# Reshaping a nanobody against an ArsR family regulator

The target is an ArsR family transcriptional regulator from the TACK group of archaea, or possibly one domain of it: MRIENMEERWIIRPLHNFLYQLIKNLISKKRVKGMADFITLDEIVHEIRESRLEIDIDEILSNLLKLEAWEYINVTNNGATLEIRLEEGA

The binder starts as this nanobody (VHH): QVQLVESGGGLVQAGGSLRLSCAASGFTYRIDSMAWYRQAPGKEREWVAAIYISFGLIRYADSVKGRFTISRDNAKNTVYLQMNSLKPEDTAVYYCNVIVGRRSGPPDDYWGQGTQVTVSA

The site is mostly helical, running from target I57 to W70, with V75, N77 and L82 on neighbouring strands. It mixes hydrophobic residues, such as L61 and L65, with the charges of D58, K66 and E68. Numbering is sequential along each chain rather than by an antibody scheme, and all replacements are in the binder. Every structure and outcome here is computed, so the verdicts reflect predicted interface quality, not measured affinity.

1. What does P106W do in CDR3? The proline rests against target W70. The replacement is predicted to be harmless, and the starting design remains the running best. The tryptophan finds no lasting contact, and binder P107 also loses W70, so the extra aromatic surface seems to go unused.

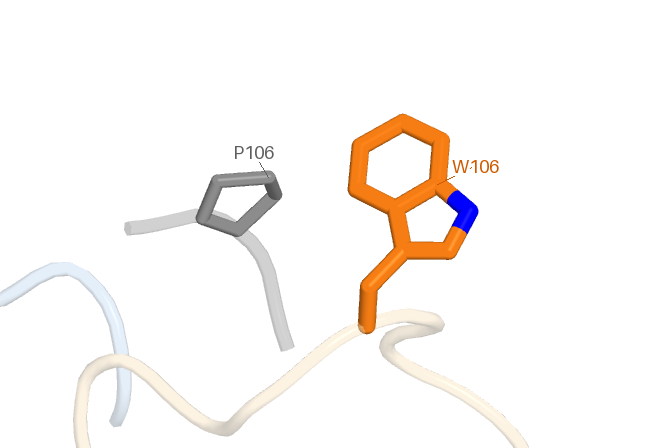
P106W, with the old binder laid onto the new pose and no target residue near enough to draw; close-ups show old side chains in gray, new ones in orange and target residues in blue. Only one of the repeated predictions is pictured each time, with dashes for its possible hydrogen bonds; the text counts only contacts that most of the models share.

2. How does R103Y fare? This CDR3 arginine only brushes target E71. The candidate comes out level in the prediction and is not kept. The tyrosine has no steady partner, which suggests that the position contributes little in this design.

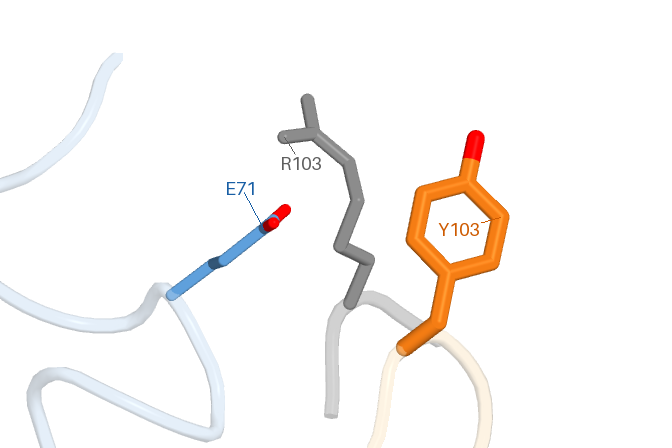
R103Y beside target E71.

3. What comes of S54T in CDR2? The serine grazes target L65 and E68. The modelled interface improves, making this the running best. Threonine packs against L65, probably because its extra methyl group offers the leucine some nonpolar surface while the hydroxyl is retained.

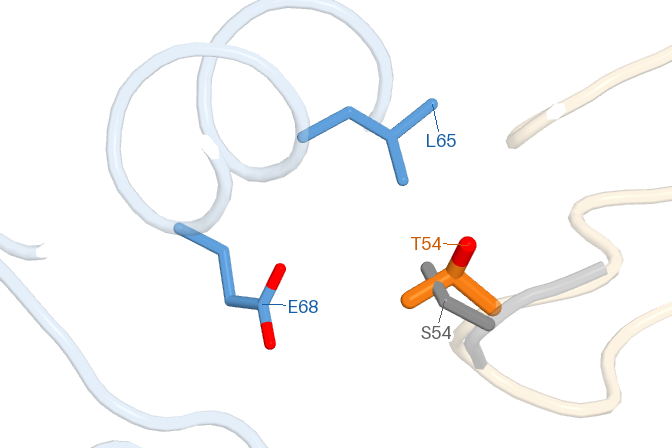
S54T with target L65 and E68.

4. What about G56D+R102P? In CDR2, G56 makes a backbone hydrogen bond to target N77, while R102 in CDR3 skims target A69 and W70. The pair comes out behind in the prediction. The proline packs on A69 and binder D109 gains a salt bridge to target K66, but the aspartate only grazes N77 and binder G105 loses its backbone bond to W70. The lost hydrogen bonds may outweigh the gains, though neither replacement can be blamed separately.

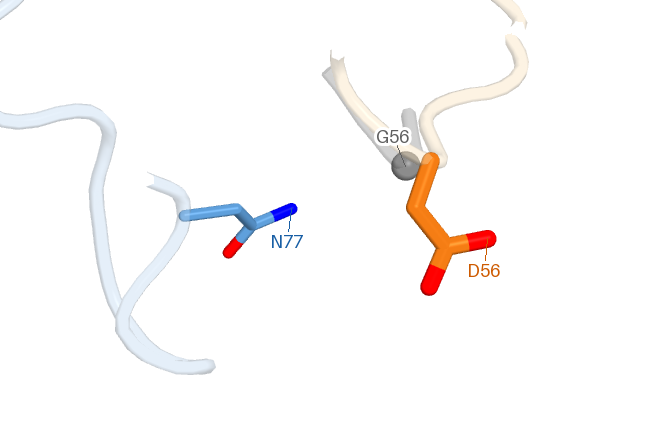
G56D beside target N77.

5. What happens with G101L? This CDR3 glycine is in faint contact with target A69. The modelled interface deteriorates sharply, and the binder can no longer be placed reliably. In this sequence the loop may have trouble accommodating a side chain, but there are no dependable contacts to confirm that.

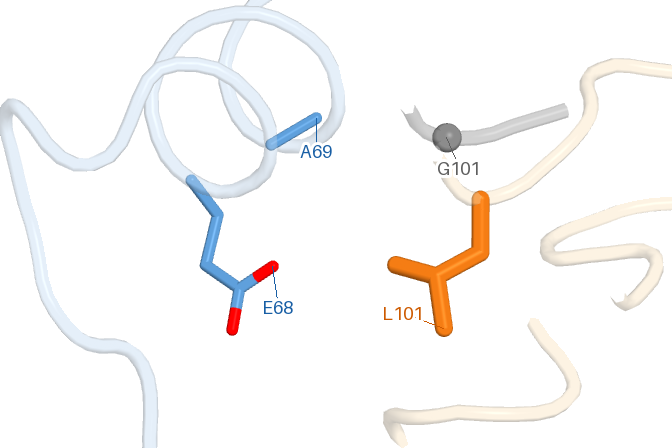
G101L, laid onto the earlier design's pose, with target E68 and A69.

6. How does CDR1 respond to R30F? The arginine forms a salt bridge with target E68. The replacement is predicted to be very harmful. Phenylalanine makes no stable contact, and binder I99 comes away from target L65. An uncharged ring cannot pair with glutamate, so the missing salt bridge is the likely cause.

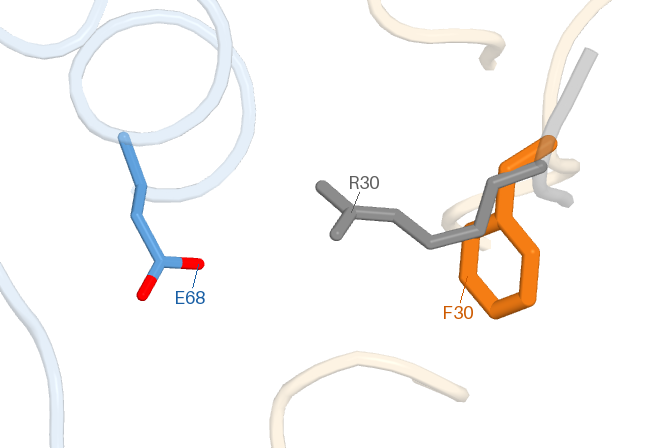
R30F beside target E68.

7. Where does F55L+R103Y lead? F55, in CDR2, nestles among target L61, L64, L65, V75 and L82, and its backbone bonds to N77. In the running best, R103 has a salt bridge to target E71. The candidate comes out far behind in the prediction, with no trustworthy binding geometry. Leucine may be too small to fill the ring's place. R103Y made little difference earlier, which casts suspicion on F55L, but the arginine had no salt bridge to lose then.

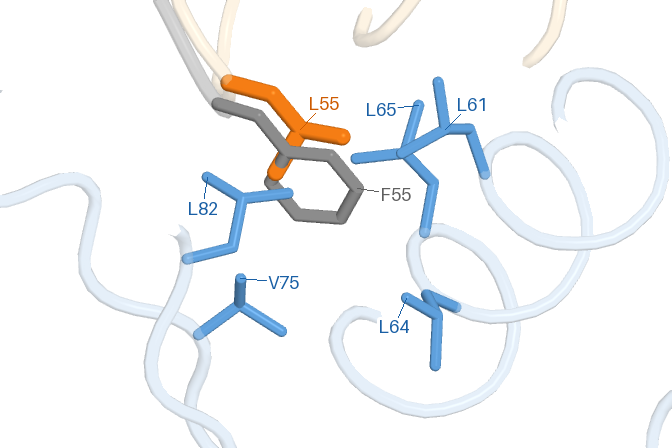
F55L with target L61, L64, L65, V75 and L82.

8. What is the effect of R102L? The arginine lightly touches target A69 and W70. The modelled interface deteriorates. Leucine only grazes A69, while binder R59 loses target I57 and binder I99 loses target L65. Both candidates that remove this arginine fall behind, so it may support the pose in a way its sparse contacts do not reveal.

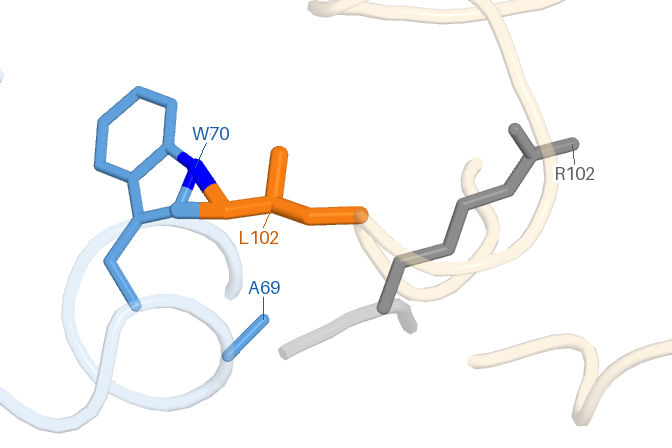
R102L with target A69 and W70.

9. How do G101L+G105R behave together? G101 sits at the edge of target A69, and the backbone of G105 hydrogen-bonds to target W70. The combination is predicted to be very harmful and yields no convincing pose. G101L alone does the same in this background, so little can be learned about G105R.

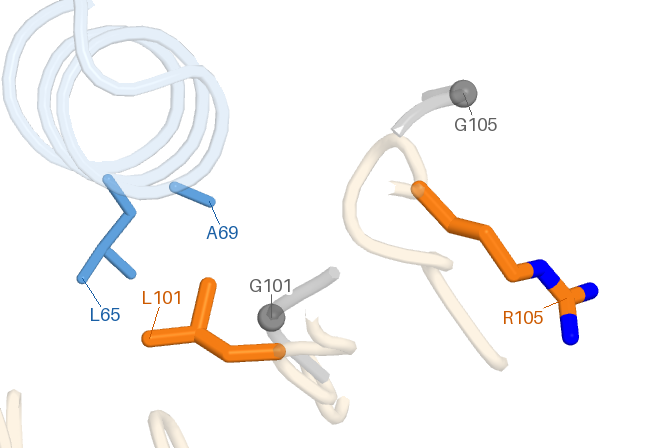
G101L+G105R with target L65 and A69.

10. What follows from S33E in CDR1? The serine just reaches target L65. This candidate comes out far behind in the prediction, and its placement is uncertain. A longer, negatively charged side chain is plausibly a poor neighbour for that hydrophobic surface.

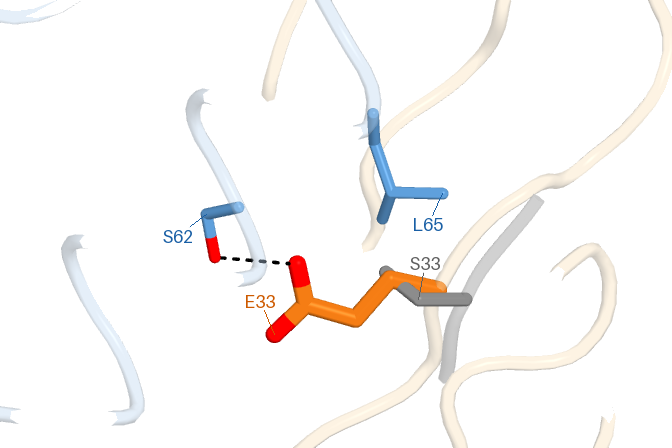
S33E with target S62 and L65.

11. And Y52R in CDR2? The tyrosine lies against target L61 and L65. The modelled interface deteriorates severely, leaving no reliable pose. A flat ring covers leucines well, and a flexible, charged arginine probably cannot substitute, even with target D58 nearby.

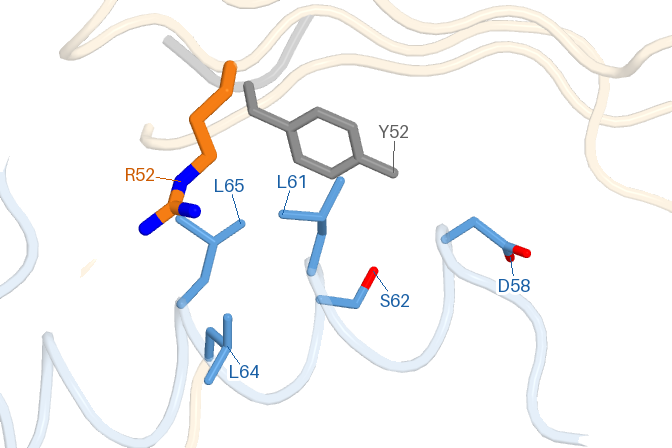
Y52R, laid onto the earlier design's pose, with target D58, L61, S62, L64 and L65.

12. What does D32L change? This CDR1 aspartate presses against target L65. The replacement is predicted to be helpful and joins S54T in the running best. The leucine itself only skims L65 and A69, and binder I99 loses L65. Elsewhere, though, binder Y37 gains a hydrogen bond to target D58, P106 packs on target W70, and D109 pairs with target K66. Removing a charge from beside a hydrophobic patch may let the whole binder settle better.

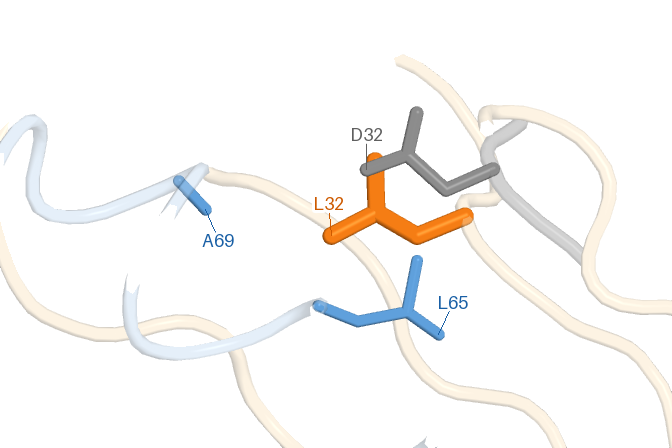
D32L with target L65 and A69.

13. How does L57I+I99Q turn out? L57 in CDR2 leans on target L61, and I99 in CDR3 now leans on target S62. The pair comes out far behind in the prediction. Yet the new isoleucine packs on both L61 and L82, and the glutamine hydrogen-bonds to S62. These contacts do not explain the drop, and either replacement could be responsible.

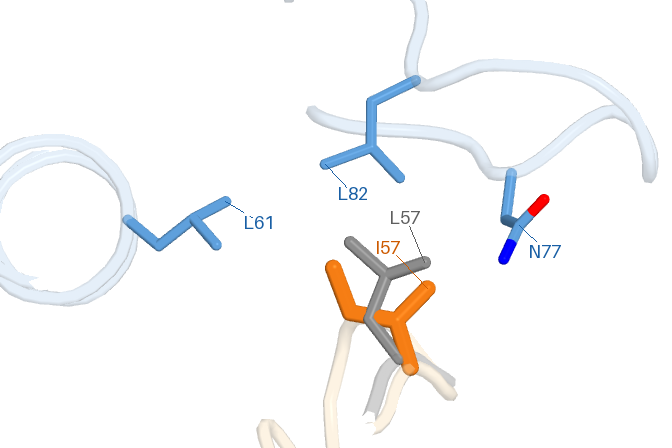
L57I with target L61, N77 and L82.

14. What about G56N+G101L? In the running best, G56 only brushes target N77, and G101 has no regular target contact. The modelled interface improves, and both replacements are carried forward. The asparagine's backbone bonds to N77, the leucine grazes target A69, and binder W47 and Y52 each gain a hydrogen bond to target D58. G101L was very harmful before, so its effect seems to depend on context, which now includes D32L and G56N. Neither half of the pair can take the credit alone.

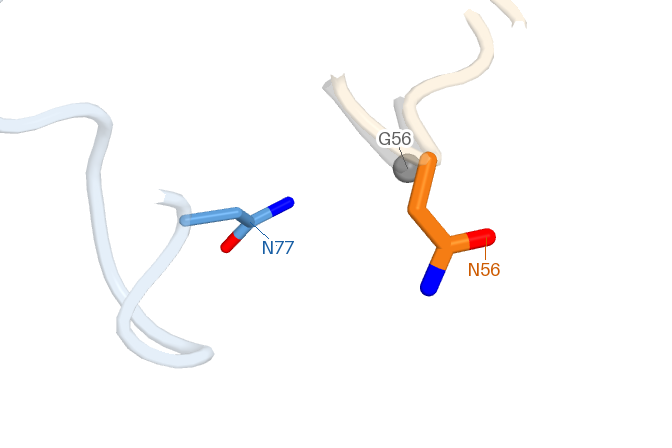
G56N beside target N77.

15. What does T28G do in CDR1? The threonine has no persistent contact with the target. The replacement is predicted to be harmless but brings no gain, so it is left out. Glycine also stays clear of the target, as expected for a position outside the interface, although binder W47 loses its hydrogen bond to target D58.

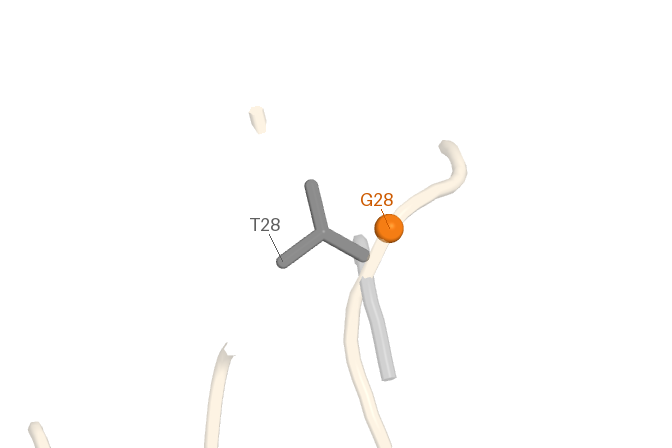
T28G, with no target residue near enough to draw.

16. What results from L32V+P106R? L32 lightly contacts target L65 and A69, while P106 sits against target W70. The modelled interface deteriorates greatly. Valine only grazes L65, arginine only grazes W70, and binder W47 and Y52 both lose their hydrogen bonds to target D58. The binder may have shifted as a whole, but the two replacements cannot be separated.

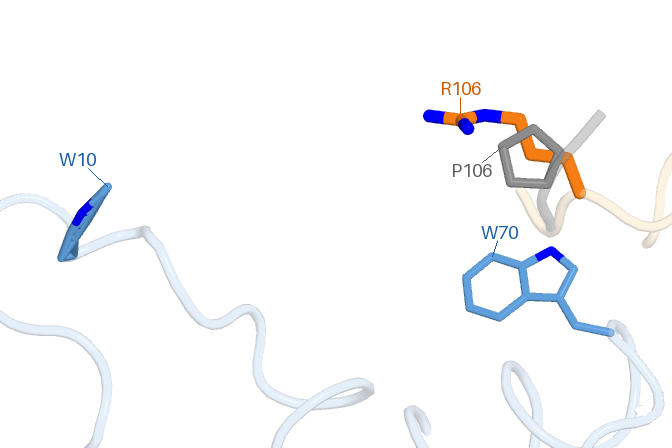
P106R with target W10 and W70.

The best design overall is candidate 14, carrying D32L+S54T+G56N+G101L. Its interface is modelled with confidence, and it comes out far ahead of the start in the prediction: QVQLVESGGGLVQAGGSLRLSCAASGFTYRILSMAWYRQAPGKEREWVAAIYITFNLIRYADSVKGRFTISRDNAKNTVYLQMNSLKPEDTAVYYCNVIVLRRSGPPDDYWGQGTQVTVSA

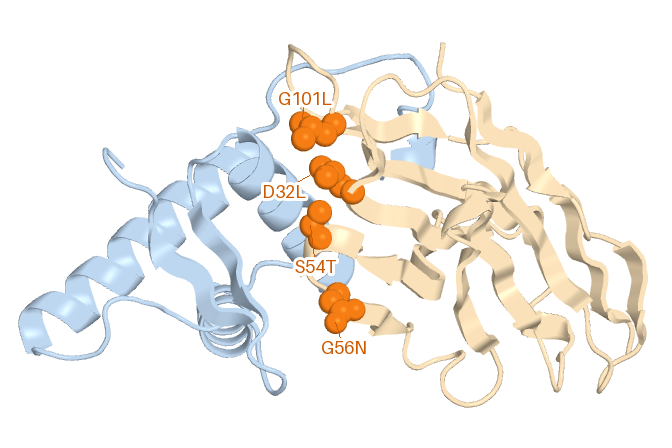
The final complex, with the target in pale blue, the binder in pale orange and side chains that differ from the start as orange spheres.

So what does this target want? The predictions favor a hydrophobic centre supplied by CDR2. Aromatic side chains at binder positions 52 and 55, together with L57, cover the patch around target L61, L65 and L82. Beside target L65, they prefer threonine to serine at binder position 54, and leucine to aspartate at 32.

Polar contacts ring that centre. Binder Y37, W47 and Y52 hydrogen-bond to target D58, and the backbones of F55 and N56 bond to target N77. In CDR3, D109 pairs with target K66, I99 packs on target S62 and K66, and P106 and P107 rest on target W70. The arginines at binder positions 30 and 102 also look worth keeping, although neither is a main contact in the final model.

The predictions disfavor new charges near the target's leucines, as in S33E and Y52R, and, less certainly, a smaller side chain at binder position 55. Leucine at 101 is supported only in the company of D32L and G56N, so it should not be expected to transfer on its own.